# Nanobody mutations at the interface with a DUF7740 domain-containing protein

The target is a DUF7740 domain-containing protein from Caudoviricetes.

Target sequence: MKMQPEIHPMEEYIDALVTCEIAMLMARKHKEPVDKAVSLCALAQSAKCKDQRNANLFLRVAMCDFPAAMVYHFRTMLDEEISRI

Starting nanobody (VHH), numbered sequentially along the chain: EVQLVESGGGLVQAGGSLRLSCAASGSIGLIMAMGWYRQAPGKQRVVVASIMFSGITVYSNSVKGRFTISRDNAKNTVYLQMNSLKPEDTAVYYCWLRNINKEKYWGQGTQVTVSS

The predicted pose of the binder on its target:
Amino acid sequence: MKMQPEIHPMEEYIDALVTCEIAMLMARKHKEPVDKAVSLCALAQSAKCKDQRNANLFLRVAMCDFPAAMVYHFRTMLDEEISRI
Amino acid sequence: EVQLVESGGGLVQAGGSLRLSCAASGSIGLIMAMGWYRQAPGKQRVVVASIMFSGITVYSNSVKGRFTISRDNAKNTVYLQMNSLKPEDTAVYYCWLRNINKEKYWGQGTQVTVSS
Repeated sequence: MKMQPEIHPMEEYIDALVTCEIAMLMARKHKEPVDKAVSLCALAQSAKCKDQRNANLFLRVAMCDFPAAMVYHFRTMLDEEISRI
Repeated sequence: EVQLVESGGGLVQAGGSLRLSCAASGSIGLIMAMGWYRQAPGKQRVVVASIMFSGITVYSNSVKGRFTISRDNAKNTVYLQMNSLKPEDTAVYYCWLRNINKEKYWGQGTQVTVSS
């Protein structure tokens, strides 16, 4: 894994989806609003994506499966993801 | 310790089908995603398909419509049904998983060879 070639965009998308699924599960475990957790995760991942197609897929997840994502601050979720590297 | 064991690879003629299986065992934890990479000689590893804890599936464009990923939660096993195989699908196929702690595990791979 170390010294790997440039990350394929599909791997980035898969990593983002796993992060969102974990956030959703944790929100359910702690009885927090699931749609908010998923929307925040999806919007944070869309802002992080280099590939516009992947960003659009994350936005669709946030909007299609859960009511419209409102203005959110995504730094906490991004910082948490980065700290796990 | 987590182990991933792939099976089902082999040699097949173009247009044929294969079904890959990958069984996960050990102290895995809750599986958040399972899937398949493939790597052809001299090329980068690429994602083929994955299935999420929620049931969402993701496919690369090159296999969409031809390959189907599925999961048996009771057996911690993921399957890849590969139909309409092409010589371009020739590669070593690696099973992988990610658990709730974002730990990533992968198998040793199984060779798939599609002859024309």

All structures are computed, and every statement about binding is a prediction drawn from a modelled interface, not a measurement.

## CDR2 and the surface around target Glu21 and Ile22

The first design carries I56L and Y59A in CDR2 and scores far above the starting nanobody. Where Ile56 only grazed target Glu21, Leu56 packs against target Leu17 and His73, plausibly because branching farther from the backbone suits that surface. Position 59 remains at the fringe of target Met10. The pose also shifts and binder Met52 leaves Glu21, so neither mutation can take sole credit. This design becomes the template, the base for further mutations.

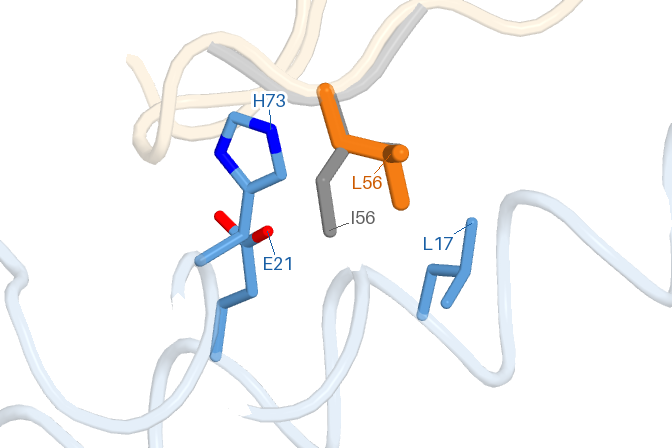
I56L near target Leu17, Glu21 and His73, with the old binder laid onto the new pose, the old side chain gray, the new one orange and target residues blue. Here and below, any dashes link polar atoms that lie close in one sampled model; the discussion ignores those that don't recur across predictions.

With L30I in CDR1 and K102G in CDR3, the modelled interaction gets weaker. Leu30 was only marginally in contact, but Lys102 hydrogen-bonded to target Thr19 and lay against Thr19 and Ile22. Neither replacement makes a steady contact, and removal of the lysine side chain is the likelier cost.

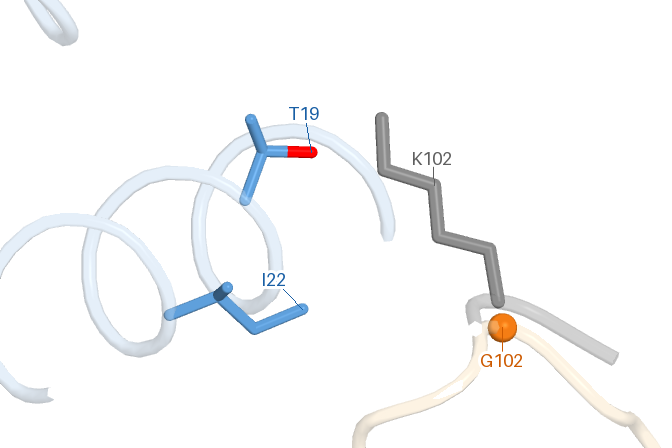
K102G beside target Thr19 and Ile22.

The CDR2 pair F53L and L56D underperforms heavily in silico. In the template, Phe53 covers target Leu25, Met77 and Glu81 and forms a backbone hydrogen bond with Glu21. The variant has no reliable pose, so its contacts cannot be read, though shrinking the aromatic side chain and placing a carboxylate by nonpolar target Leu17 could both contribute.

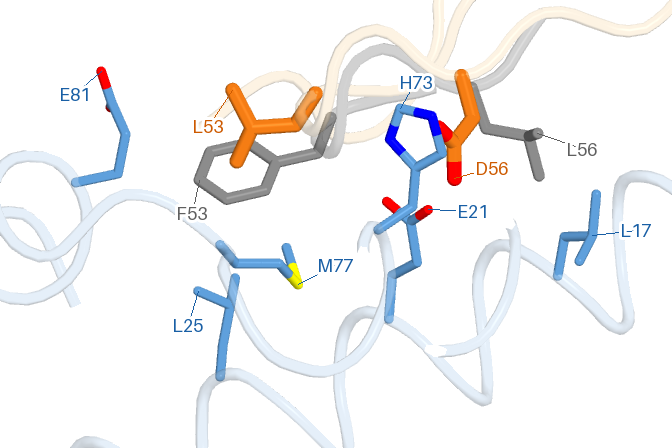
F53L and L56D laid onto the earlier pose, with target Leu17, Glu21, Leu25, His73, Met77 and Glu81.

M32I, alone in CDR1, scores far below the template. Met32 stretches across target Val18, Glu21, Ile22 and Leu25. Isoleucine no longer reaches Leu25, and the backbone bond between binder Phe53 and Glu21 disappears. Hydrophobicity is evidently insufficient here, and methionine's flexible, unbranched shape probably matters.

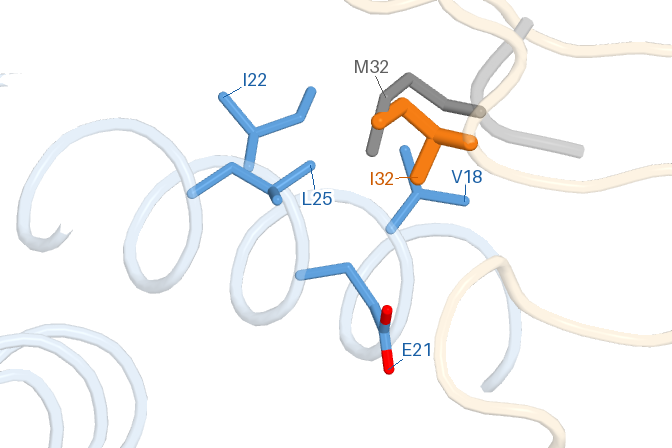
M32I among target Val18, Glu21, Ile22 and Leu25.

Combining S50F and S54G in CDR2 makes the modelled interaction much weaker. Phe50 extends the serine's contact with target Ile14 to Met10 and Leu17, but the pose moves and binder Val58 leaves target Met10 and Tyr13. Gly54 retains the backbone bond to target Glu21 while losing the serine's side-chain bond to it and the packing on His73 and Met77. Crowding at 50 and the missing hydroxyl at 54 may both be responsible.

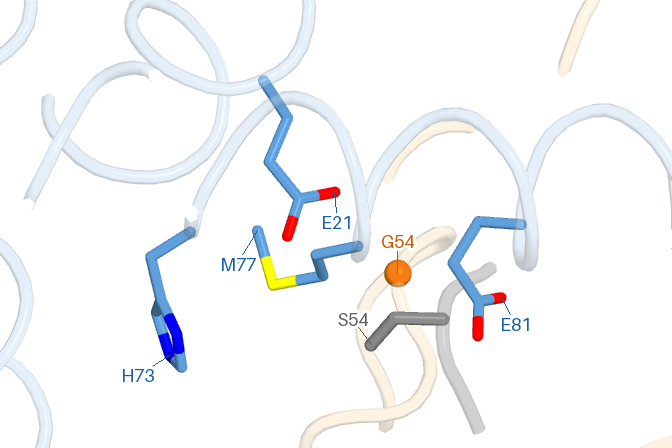
S54G with target Glu21, His73, Met77 and Glu81.

## CDR3 and target Asp15 to Ile22

The design with R98I and K102E outperforms the template in silico. Arg98 formed a salt bridge with target Asp15, whereas Ile98 packs on target Val18. Glu102 preserves the hydrogen bond to target Thr19 and the contact with Ile22, although binder Ile100 loses its own contact with Ile22. Nonpolar packing may be worth more here than the ion pair, and position 102 apparently needs no positive charge. Both mutations enter the template, their separate effects unresolved.

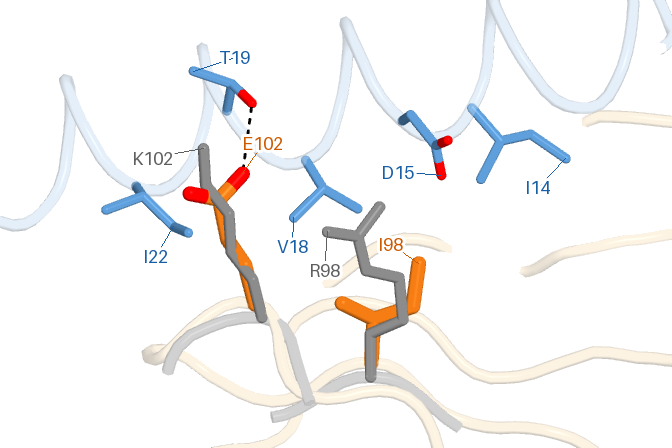
K102E and R98I with target Ile14, Asp15, Val18, Thr19 and Ile22.

## CDR2, CDR1 and the target helices

F53V in CDR2 together with N99G in CDR3 scores below the new template. Phe53 lay against target Leu25, Phe74 and Glu81, while the smaller valine reaches only Met77. The backbone bonds from binder positions 53 and 54 to target Glu21 also vanish. Position 99 has no steady contact in either form, which points toward the lost ring, though glycine could also loosen CDR3.

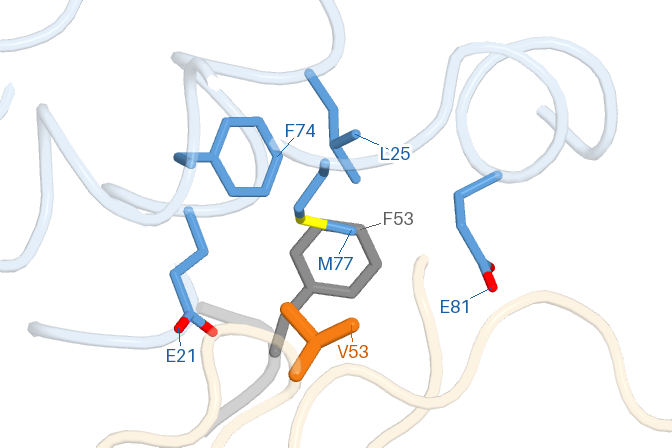
F53V with target Glu21, Leu25, Phe74, Met77 and Glu81.

For G55Y in CDR2, the modelled interaction gets far weaker. Gly55 just brushes target His73, and no dependable pose emerges with tyrosine. The ring may lack room beside the target helix, or the loop may need a backbone conformation that favors glycine.

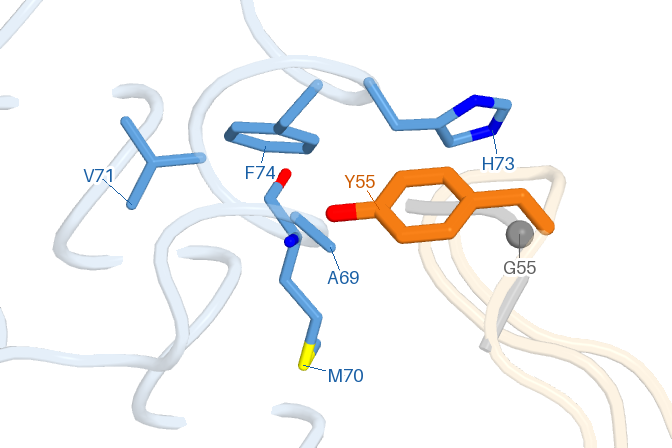
G55Y laid onto the earlier pose, with target Ala69, Met70, Val71, His73 and Phe74.

A design pairing M32P in CDR1 with V58N in CDR2 underperforms in silico. Of the methionine's partners, proline keeps only target Ile22. Val58 packed on target Tyr13 and Ile14, and the polar asparagine holds only Tyr13. Both changes reduce nonpolar coverage, so either could account for the decline.

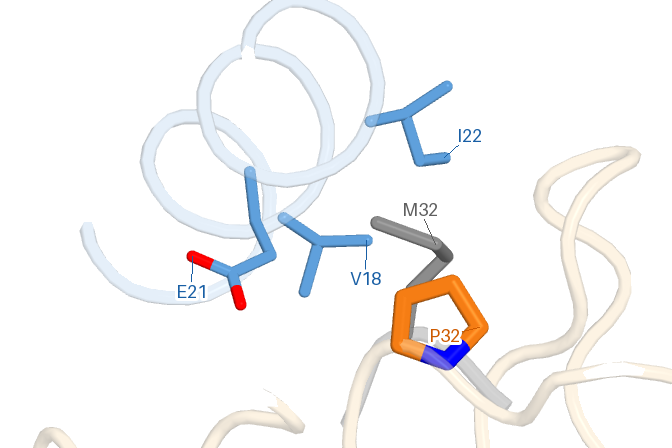
M32P with target Val18, Glu21 and Ile22, the old binder laid onto the new pose.

L30V in CDR1 scores about level with the template, which is retained. Valine gives up the leucine's contact with target Ile85, and binder Leu56 slips off target Leu17. The lack of a penalty suggests that the contact with the target's terminal residue contributes little.

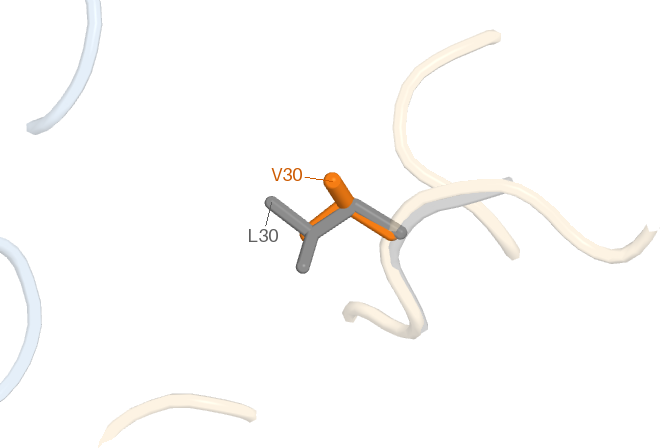
L30V, with the old binder laid onto the new pose and no target residue close enough to draw.

Introducing M52Y and S54R into CDR2 weakens the modelled interaction sharply. Tyr52 keeps the methionine's contacts with target Ile14 and Leu17 but misses Val18. Arg54 gives up the serine's hydrogen bonds to target Glu21 and His73, settling on Met24 near the like-charged Arg75. The pose shifts, and binder Phe53, Leu56 and Val58 lose contacts too. Added bulk and charge repulsion are both plausible causes.

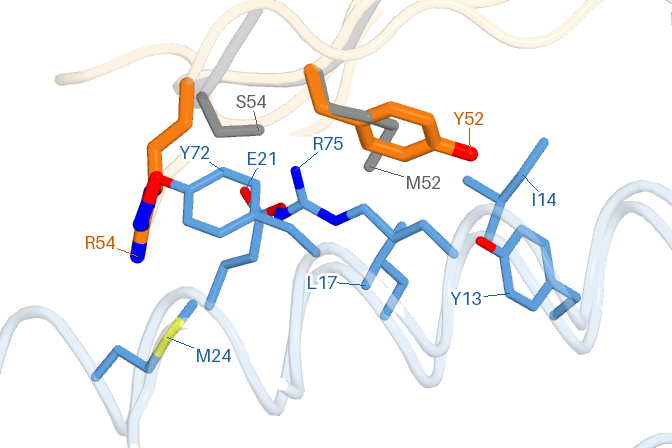
M52Y and S54R with target Tyr13, Ile14, Leu17, Glu21, Met24, Tyr72 and Arg75, the old binder laid onto the new pose.

The combination of A33V in CDR1 and S54H in CDR2 scores below the template. Val33 packs on target Val18, which alanine hardly reached, but His54 has no steady contact. The lost serine bonds to target Glu21 and His73 probably outweigh the extra packing.

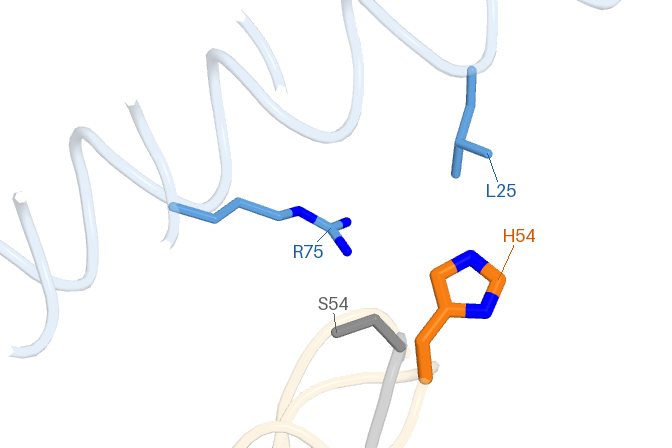
S54H with target Leu25 and Arg75, the old binder laid onto the new pose.

With L30P in CDR1 and N99P in CDR3, the design underperforms by a wide margin in silico. Pro30 only skims target Ile85, and position 99 still has no steady contact, but binder Glu102 loses its hydrogen bond to target Thr19. Since L30V gave up Ile85 without cost, restriction of the loop backbones by proline is a likelier explanation.

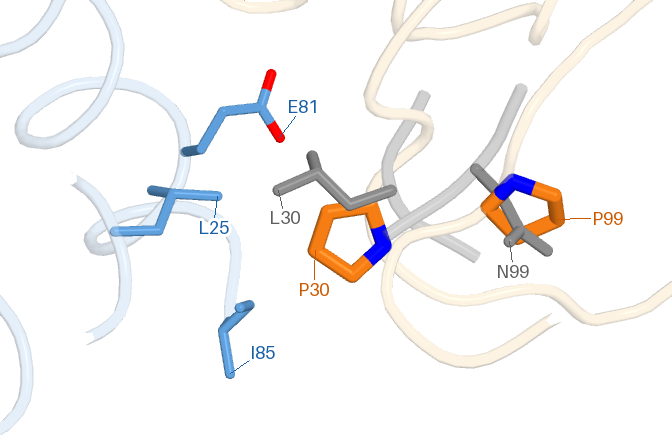
L30P and N99P with target Leu25, Glu81 and Ile85.

## Binder contacts along target Met10 to Leu25

S50G in CDR2 makes the modelled interaction stronger. Ser50 was barely in reach of target Ile14, and glycine has no steady contact, so the contacts do not explain the gain. Removing a hydroxyl beside a nonpolar surface may let neighboring residues settle, a reading compatible with the poor showing of the Phe50 design. The mutation joins the template.

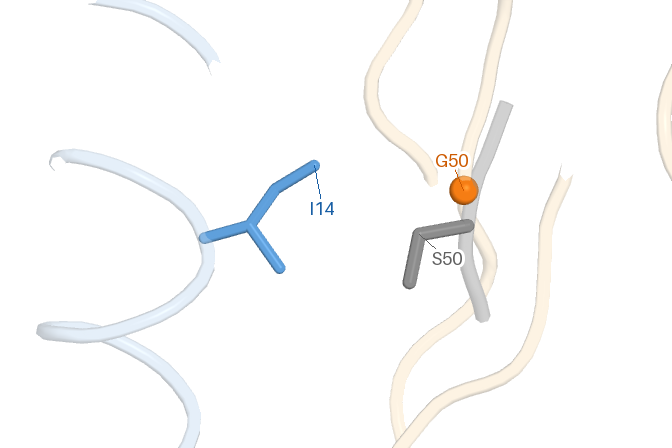
S50G beside target Ile14.

M32Y in CDR1 scores far below this template. Methionine fits among target Val18, Glu21, Ile22 and Leu25, whereas tyrosine yields no trustworthy pose. A broad, rigid ring probably cannot occupy the same space.

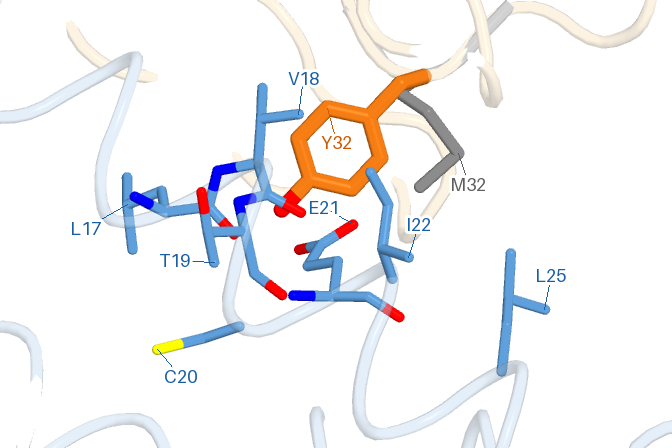
M32Y laid onto the earlier pose, with target Leu17, Val18, Thr19, Cys20, Glu21, Ile22 and Leu25.

When M32E in CDR1 accompanies A59P in CDR2, the modelled interaction gets much weaker. Glu32 loses target Leu25 and brings a negative charge close to target Glu21, whose backbone bond with binder Phe53 breaks. Position 59 still only grazes target Met10. Repulsion is a reasonable explanation, though the proline may add strain.

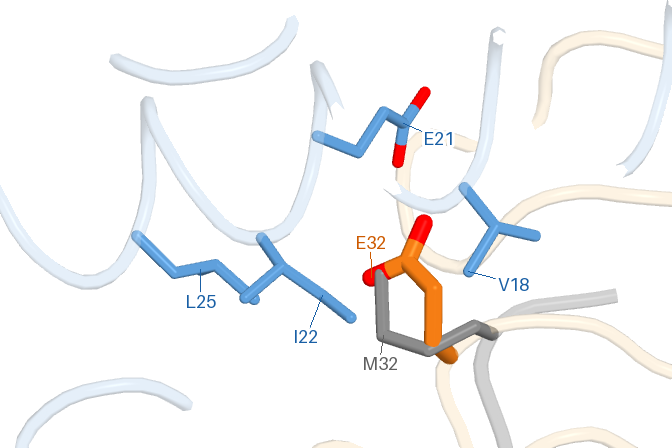
M32E with target Val18, Glu21, Ile22 and Leu25.

V58R in CDR2 underperforms severely in silico. Arginine keeps target Tyr13 but trades Ile14 for Met10. The pose shifts, taking binder Val47 off Ile14 and removing the backbone bonds from Phe53 and Ser54 to target Glu21. Together with the Asn58 design, this suggests that the site prefers a compact nonpolar residue.

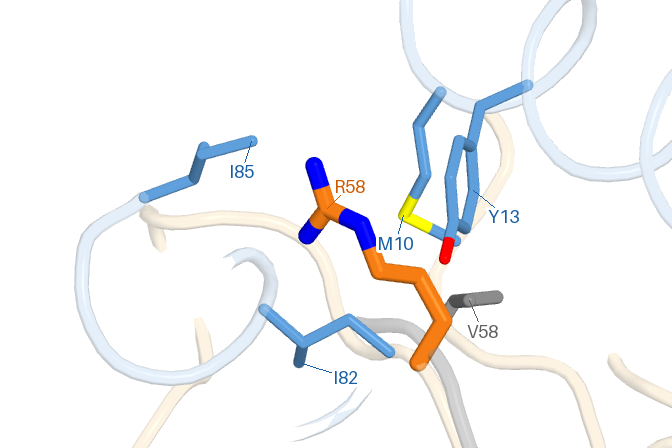
V58R with target Met10, Tyr13, Ile82 and Ile85, the old binder laid onto the new pose.

## The overall interface

The best design carries S50G, I56L, Y59A, R98I and K102E. It scores far above the starting nanobody, and its interface is predicted with confidence.

Final sequence: EVQLVESGGGLVQAGGSLRLSCAASGSIGLIMAMGWYRQAPGKQRVVVAGIMFSGLTVASNSVKGRFTISRDNAKNTVYLQMNSLKPEDTAVYYCWLININEEKYWGQGTQVTVSS

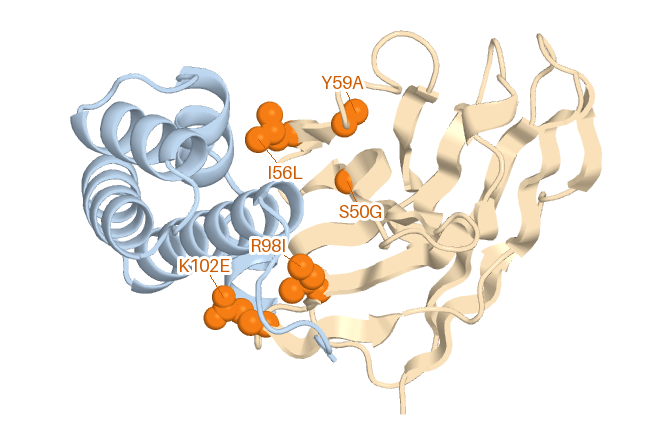
The whole final complex, with the target pale blue, the binder pale orange and side chains that differ from the start as orange spheres.

The predictions favor a binder that covers the target's nonpolar helical face with closely fitting side chains. Flexible Met32 spans target Val18 to Leu25, Met52 covers Leu17 and Val18, and aromatic Phe53 meets Leu25, Phe74 and Met77. Aliphatic Leu56 sits on target Leu17 and Met70, Val58 on Tyr13 and Ile14, and Ile98 on Val18. Binder Val47 and Trp96, never mutated here, also pack on target Ile14.

The favored polar anchor is target Glu21, hydrogen-bonded by the Phe53 backbone and the small, hydroxyl-bearing Ser54. Position 102 appears to need a side chain that can bond to target Thr19 while touching Ile22. The model also shows untested links from binder Gln44, Arg45 and Lys104 to target Gln4, Glu11 and Asp15, respectively.

Glycine is favored at binder positions 50 and 55, while position 30 tolerates valine. The predictions argue against replacing Met32, adding bulk at 55 or placing a charge at 58. Less certainly, because these mutations came in pairs, they also disfavor shrinking Phe53, replacing Ser54, large rings at 50 and 52, a charge at 56 and prolines in CDR1 or CDR3.